Q: The target is the ribonuclease P protein component from an unclassified Elusimicrobiota bacterium: MKKFSFPGSARLRGRKIFEFVFDKGTKVSTRDLVMWFCLPGSETAADTRPASRGSGGRTAEMGLVVSKKTGGAVRRNRLKRLMREAFRLSKAALTDGTRIIVYPKAGCGIKNLSDARNAMNAVWARAKIKKC

The starting nanobody, numbered sequentially along its chain, is: QVQLVESGGGLVQAGDSLRLSCAASGRTSRILTMGWFRQAPGKERERVASIFLVEDTTDYADSVKGRFTISRDNAKRTLYLQMNTLKPEDTAVYYCAADTFLGDTYWGQGTQVTVSS

The predicted pose of the binder on its target:
């Protein structure tokens, strides 16, 4: 049984596919964000998720890790909402099957949806993962 | 999936220095945070120092600020705790710990530090 957790630790729960992204994915960093990513069909990637029945593909997916060092609960929850909404509005720009994990840096200047979208666009551009 | 092995504990006198090491092996790419905890007899385990590997930033308990320094050697996958100006109240078993992005926490077996007056 686990007896503690680190103060300020960020946690990402859940999916086996994000284990793969951490193990084999590519890391990029910008002023506001750190991101890990895997593209579909990469020789360094294994996609173990079954194909969806009745549909032809899958959209990009994001895991989100927000450290307690980012701020108090109100700040963290607002940041989570902004980042998720920014991703929802922007994910069509990513190649189908792309999987990302996003980590907003402590002290990042993301205050509103426009900031969140700009930060995502910047790290996606640096990673060169947008559709042509 | 992650193994942690501490070393460097021992018996020292007040005012002395000691350096603890923690060797990490296994799936270390998943580690988000590493740190040192300690537990004195009859007391709860307490955090001493943490290092956040993504941003390479550190955090310390108030009781050790200015005396202890946490650091890491990425090439050797080793975490260090430099403990200067040791006091009898620093006497404890010191544990290395690692927390992963997936919420798993791994602990070493601990190393005894005893500071005599």
């Amino acid at each position: 049984m686990k007896k503690f957790s680190f103060p300020g630790s960020a946690r990402l729960r859940g999916r086996k596919i994000f284990e793969f992204v951490f193990d084999k994915g590519t890391k990029v960093s910008t002023r506001d964000l750190v991101m890990w990513f895997c593209l579909p069909g990469s020789e360094t990637a294994a996609d173990t998720r079954p194909a969806s029945r009745g549909s032809g593909g899958r959209t990009a997916e994001m895991g989100l890790v927000v450290s307690k060092k980012t701020g108090g609960a109100v700040r963290r929850n607002r940041l989570k909402r902004l980042m998720r909404e920014a991703f929802r509005l922007s994910k069509a720009a990513l190649t189908d099957g792309t999987r990302i994990i996003v980590y907003p840096k402590a002290g990042c200047g993301i205050k509103n949806l426009s900031d969140a979208r700009n930060a995502m666009n910047a790290v996606w551009a640096r990673a060169k993962i947008k559709k042509c | 999936q992650v193994q942690l092995v501490e070393s460097g504990g021992g018996l020292v006198q007040a005012g002395d220095s000691l350096r603890l090491s923690c060797a990490a092996s296994g799936r270390t790419s998943r580690i988000l945070t590493m740190g040192w905890f300690r537990q004195a007899p009859g007391k709860e385990r307490e955090r001493v120092a943490s290092i956040f590997l993504v941003e390479d930033t550190t955090d310390y308990a108030d009781s050790v600020k200015g005396r202890f320094t946490i650091s890491r050697d990425n090439a050797k996958r080793t975490l260090y705790l430099q403990m200067n100006t040791l006091k009898p109240e620093d006497t404890a078993v010191y544990y290395c710990a690692a927390d992963t992005f997936l919420g798993d926490t791994y602990w070493g077996q601990g190393t005894q530090v005893t500071v005599s007056s």

A: All structures and binding effects here are computed predictions, not measurements.

Q: Is any binding penalty predicted from L32Q in CDR1?

A: None; it's a large predicted bonus. Leucine only grazes the target's Y103, and glutamine only grazes S67 and Y103, so direct contacts hardly explain it. The binder shifts, gaining packing against the target's D23, A106 and Y103 while losing some against W36, which may be a better fit overall. This becomes the current lead.

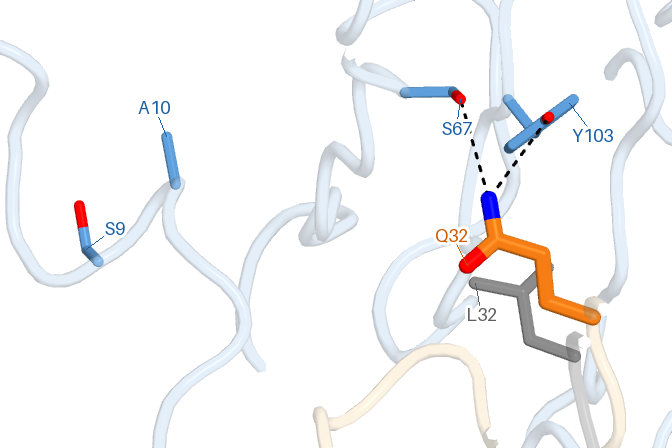
L32Q near target S9, A10, S67 and Y103, with the old side chain gray, the new one orange and target residues blue. Dashes in these pictures mark polar contacts in a single prediction; the text follows the consensus of the predictions, so the two can differ.

Q: Does R27N/D104Y make this a better or a worse binder?

A: A much worse one, by prediction, with no reliable placement on the target. In the current lead, R27 in CDR1 forms a salt bridge with the target's D23, and D104 in CDR3 forms one with R15. Neutral replacements can keep neither, though their separate costs are unknown.

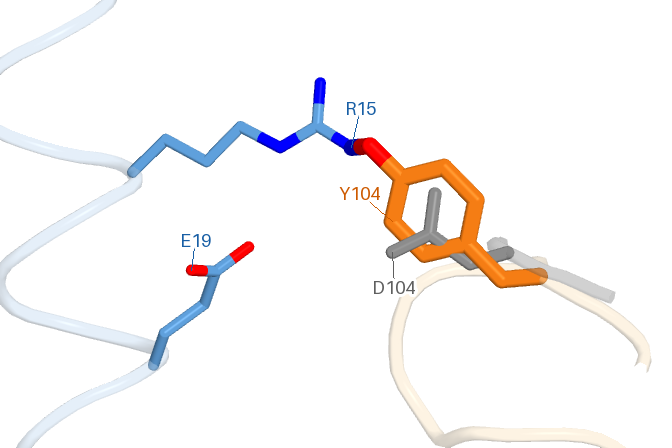
D104Y beside target R15 and E19.

Q: Would R30N/E55V hurt how the binder sticks?

A: Yes, it's predicted to hurt badly, and no dependable complex emerges. The binder's R30 pairs with the acidic target residues E19 and D23, while E55 in CDR2 hydrogen-bonds to the target's Y103 and A106 backbone. Asparagine lacks the charge and valine's side chain cannot hydrogen-bond, so either could contribute.

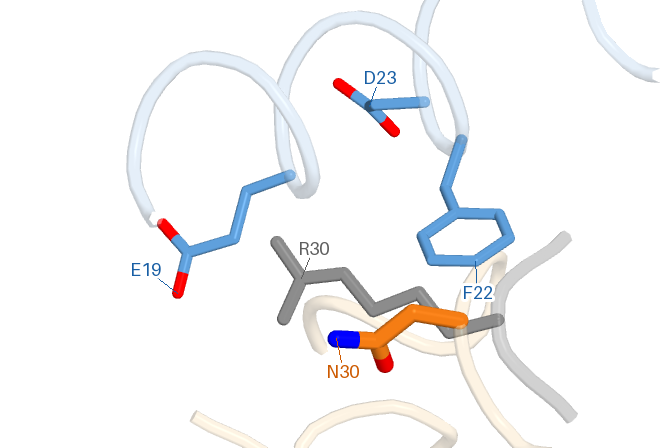
R30N beside target E19, F22 and D23.

Q: Say what L102W in CDR3 does to the interaction.

A: It loosens the predicted interaction greatly. Leucine rests against R15, F18 and F22 on a target helix, and its backbone hydrogen-bonds to R15. With tryptophan the binder's position is uncertain, leaving no contacts to explain the loss.

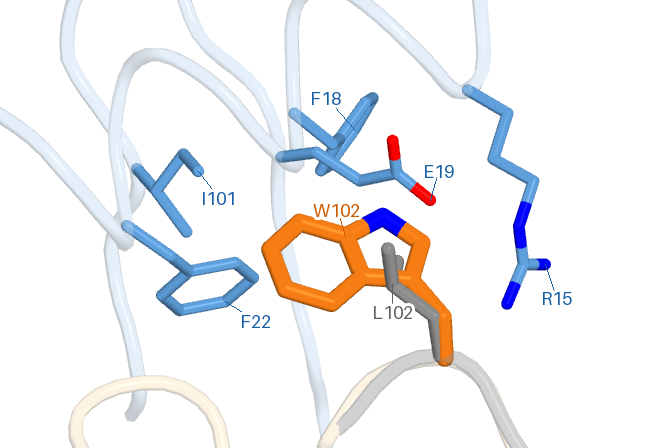
L102W, overlaid on the earlier design's pose, near target R15, F18, E19 and F22.

Q: In the model, does L102D tighten or loosen the complex?

A: It loosens the modelled complex sharply, leaving no trustworthy pose. Aspartate would put a negative charge by the target's F18 and F22 rings and near acidic E19, probably a poor exchange for leucine's hydrophobic packing.

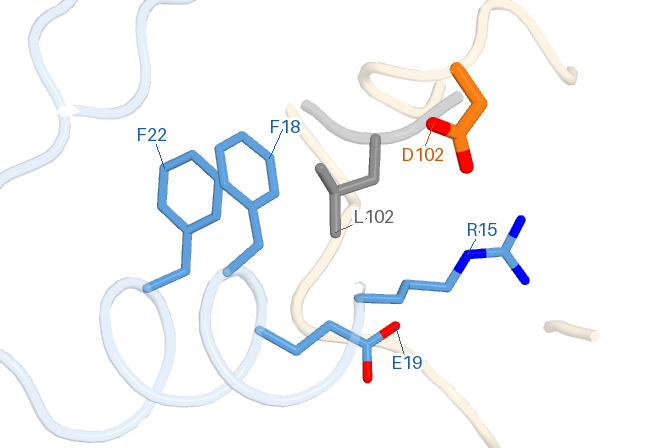
L102D beside target R15, F18, E19 and F22.

Q: Judge the F101M/L102S variant: does binding drop?

A: Yes, predicted binding drops steeply, without a settled pose. The binder's F101 lies against the target's aromatic F22, W36 and Y103. Methionine gives up the ring and serine gives up most of the neighboring leucine's bulk, plausibly weakening both CDR3 contacts.

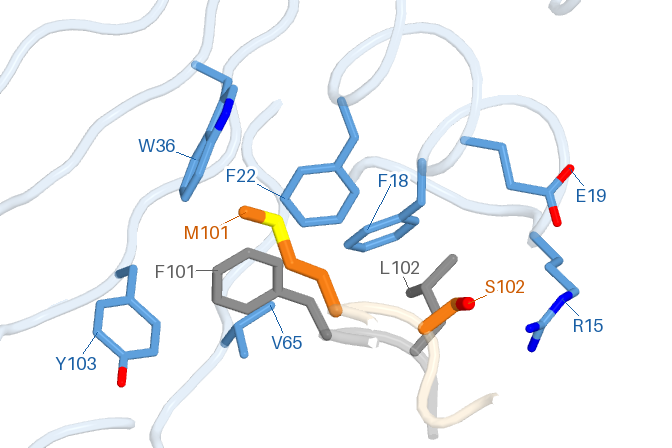
F101M/L102S, overlaid on the earlier design's pose, near target F18, F22, W36 and Y103.

Q: Any binding penalty from F101L alone?

A: Yes, a large predicted penalty, and no convincing complex. Leucine is still hydrophobic, which suggests that the target's F22, W36 and Y103 favor phenylalanine's particular size and flat shape.

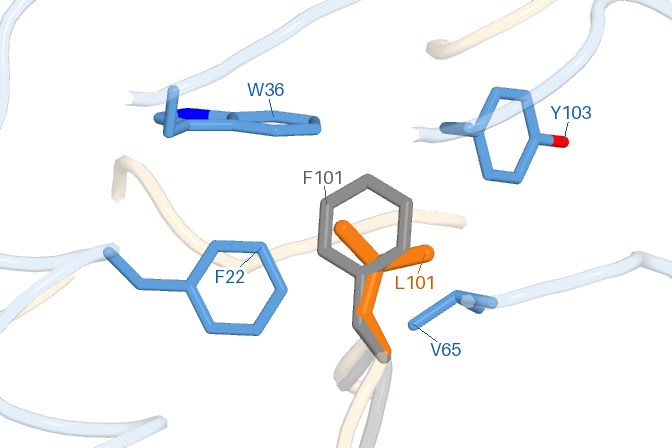
F101L, overlaid on the earlier design's pose, near target F22, W36, V65 and Y103.

Q: Could you assess whether R30K/V54A/D104L gives a better or a worse binder?

A: A far worse predicted binder, with no secure placement. Lysine keeps R30's charge but may not bridge the target's E19 and D23 as arginine does. Alanine shrinks CDR2's V54, which touches the target's V34, Y103 and K105, and leucine removes D104's salt bridge to R15. The three effects can't be separated.

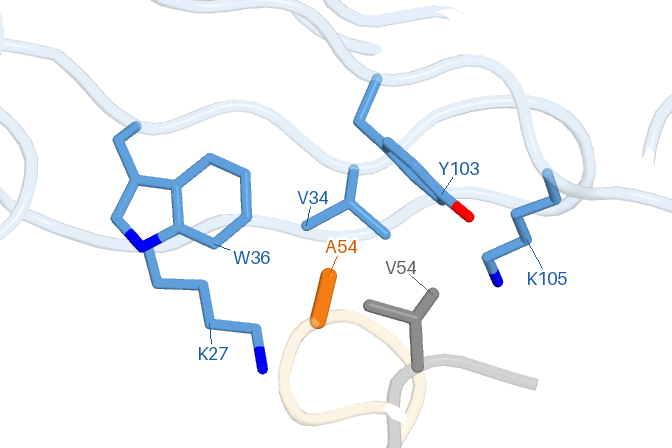
V54A near target V34, W36, Y103 and K105.

Q: Would D104E hurt the binder's hold on the target?

A: Yes, it's predicted to hurt considerably. Glutamate keeps the salt bridge to the target's R15 and no longer sits near like-charged E19. But the binder shifts: its E55 loses packing on Y103 and A106, and its L102 loses packing on R15. The longer side chain may preserve the bridge at the expense of the surrounding fit.

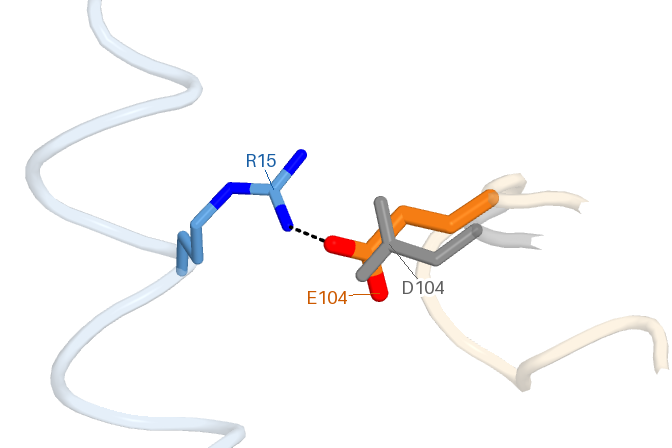
D104E beside target R15.

Q: What does L102V do to the interaction?

A: It loosens it substantially in the prediction. Valine touches only the target's E19, giving up leucine's contacts with R15, F18 and F22, perhaps for lack of reach. As the pose moves, the binder's R27 and E55 also lose packing on D23 and A106.

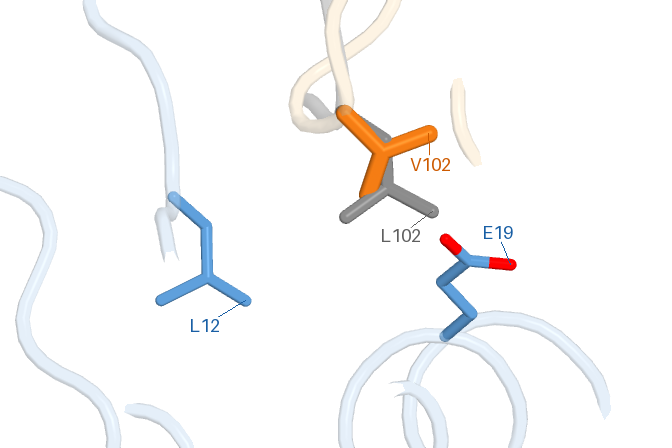
L102V near target L12 and E19, with the old binder overlaid on the new pose.

Q: Does L102F tighten or loosen the modelled complex?

A: It loosens the modelled complex. Phenylalanine still covers the target's R15, F18 and F22 and adds E19, while CDR2 gains contacts with W36 and K105. However, the backbone hydrogen bond to R15 disappears, as does the binder's R27 packing on D23. Those losses may outweigh the added contact.

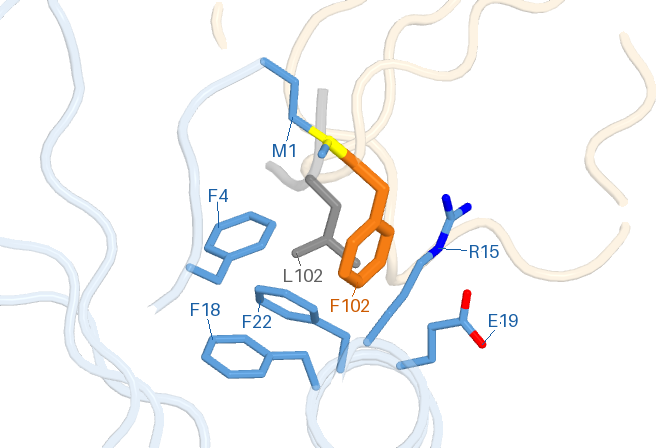
L102F beside target R15, F18, E19 and F22.

Q: Judge R27H/F101L/L102F: does binding fall?

A: Yes, predicted binding falls a long way, and the pose is unresolved. Both CDR3 mutations already score poorly alone, and histidine, shorter and mostly neutral, is unlikely to preserve R27's salt bridge to the target's D23.

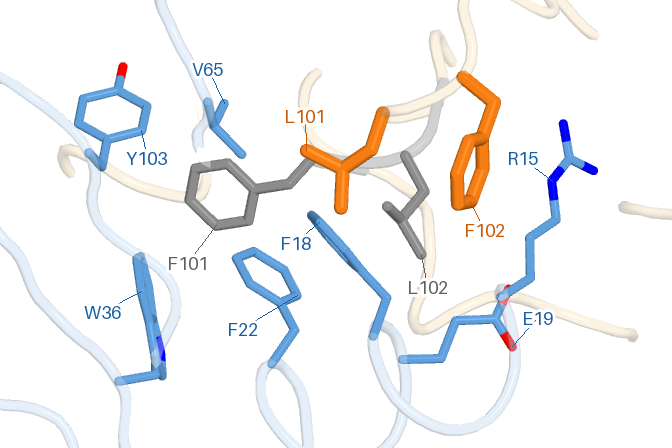
F101L/L102F near target F18, F22, W36 and Y103.

Q: Is there a binding penalty from E55L/L102Y?

A: Yes, a penalty is predicted, with the binder docked differently. L55 packs against the target's V65 and Y103 and makes a backbone hydrogen bond to Y103, but glutamate's link to A106 is gone. Y102 touches the target's G14 and hydrogen-bonds to E19, abandoning F18 and F22. The new contacts apparently don't repay the old.

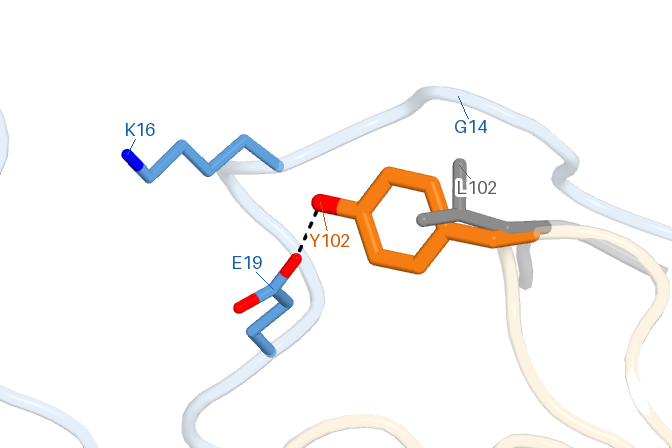
L102Y near target G14, K16 and E19, with the old binder overlaid on the new pose.

Q: Is the binder better or worse with R30Y/L102Y?

A: Much worse, according to the prediction, with no credible docking. Tyrosine cannot replace R30's salt bridges to the target's E19 and D23, and the second tyrosine may disturb the helix contacts that L102 makes.

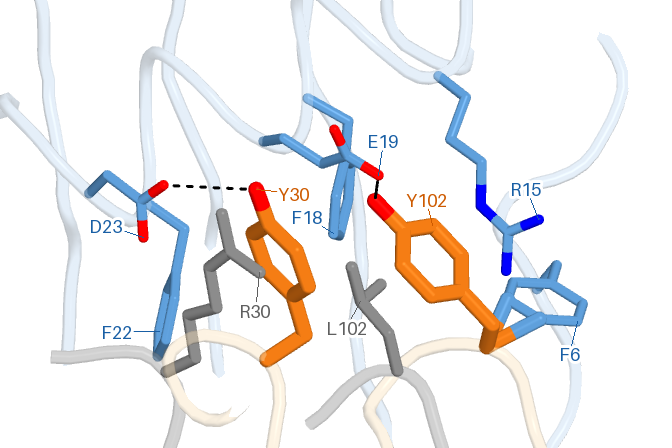
R30Y/L102Y near target R15, F18, E19, F22 and D23.

Q: Would T57D/L102W hurt how it sticks?

A: No, it's predicted to help, actually. In CDR2, T57 only brushes the target's K69, whereas D57 packs against it, with a complementary charge. In a shifted pose, W102 spans the target's L12, R15, F18, E19 and F22 and hydrogen-bonds to L12's backbone. The binder's Q32 gains a hydrogen bond to A10's backbone, although E55 loses its bond to Y103 and R30 approaches like-charged R15.

Since L102W alone fares badly, D57 seems to enable a pose that suits tryptophan; T57D by itself is untested. Both join L32Q in the current lead.

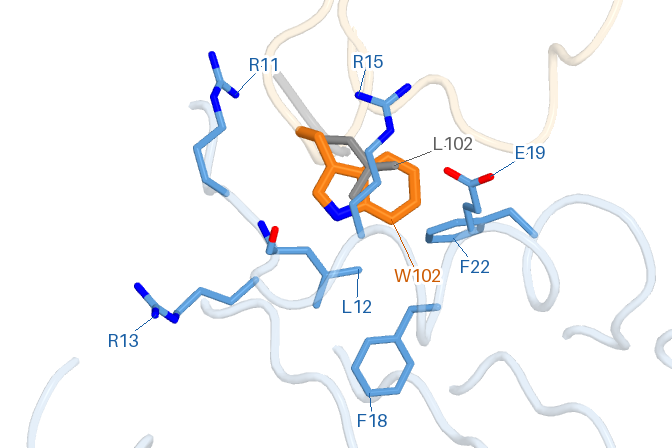
L102W near target L12, R15, F18, E19 and F22, with the old binder overlaid on the new pose.

Q: Say what F52T/F101W does to the interaction.

A: It greatly loosens the predicted interaction. F52 in CDR2 rests on the target's G8, while threonine finds no lasting contact. W101 keeps the target's F22, W36 and V65 and adds Y103, but loses phenylalanine's packing and backbone hydrogen bond with L12. Either loss might matter, and a new salt bridge from the binder's D57 to K69 doesn't compensate.

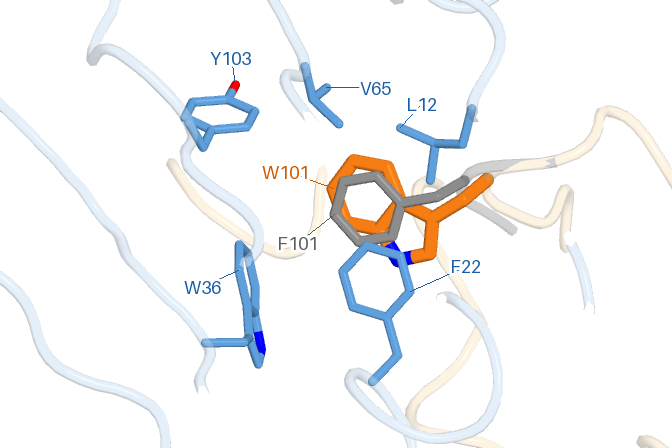
F101W among target L12, F22, W36, V65 and Y103.

Q: In the model, does Q32E/F52T/F101I tighten or loosen the complex?

A: It loosens the modelled complex severely, leaving no reliable pose. Glutamate lacks the hydrogen-bond donor that Q32 may use at the target's A10 backbone. Threonine may again lose the target's G8, and isoleucine removes the ring facing F22 and W36. No single mutation can be blamed.

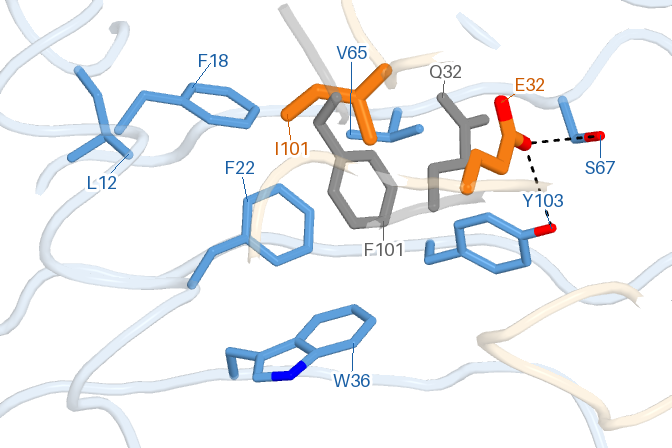
Q32E/F101I near target L12, F22, W36, S67 and Y103.

Q: Judge the T33A/F52L/D99E variant: does binding drop?

A: No, predicted binding climbs. In CDR1, A33 keeps threonine's packing on the target's F6 but loses its hydrogen bond to S9. In CDR3, E99 stays against F6 and now bonds to S9, giving up aspartate's salt bridge to R11. L52 extends the contact from the target's G8 to S9 and K69. The trio may fit this loop better, though the credit is shared. This becomes the current lead.

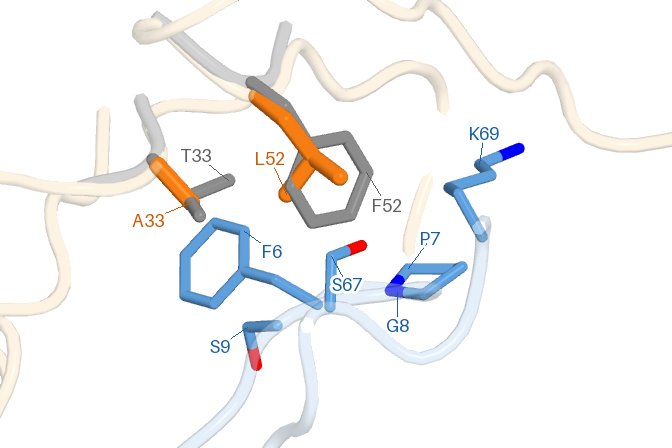
T33A/F52L near target F6, P7, G8, S9 and K69.

Q: Which design comes out best?

A: This one, with L32Q/T33A/F52L/T57D/D99E/L102W, which is predicted to bind far better than the start, in a confidently modelled complex: QVQLVESGGGLVQAGDSLRLSCAASGRTSRIQAMGWFRQAPGKERERVASILLVEDDTDYADSVKGRFTISRDNAKRTLYLQMNTLKPEDTAVYYCAAETFWGDTYWGQGTQVTVSS

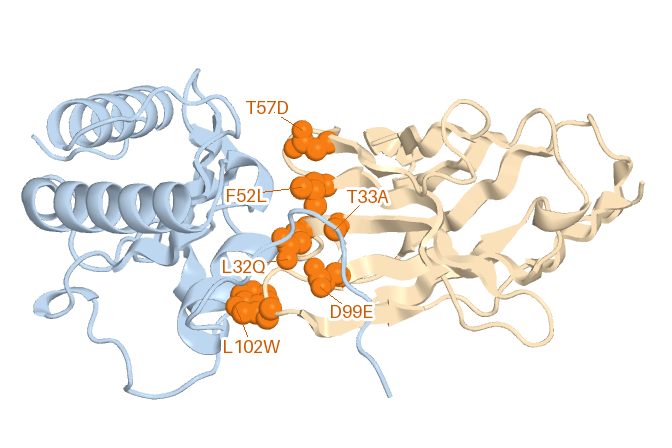
The final complex, with the target pale blue, the binder pale orange and side chains changed from the start as orange spheres.

Q: What does this target want from a binder?

A: The predictions favor an aromatic CDR3 core: F101 against the target's F22, W36, V65 and Y103, and W102 across L12 and the R15 to F22 helix. Tryptophan is favored only alongside D57, which meets the target's K69; otherwise leucine does best there.

Around that core, they favor keeping arginines at binder positions 27 and 30 for the target's D23, and a short acid at 104 for R15. V54 supplies hydrophobic packing on the target's strands, and E55 bonds to its A106 backbone. Of these, only position 104 is tested alone.

For the target's N-terminal loop, they favor polar Q32 and E99 for hydrogen bonds to A10 and S9, with A33 and L52 for packing. The binder's framework residues F37, R45, R47 and W107 cover the rest, at F4, F6 and P7.

They disfavor replacing F101, putting small or acidic residues at 102, lengthening D104, and combinations that strip the binder's salt bridges.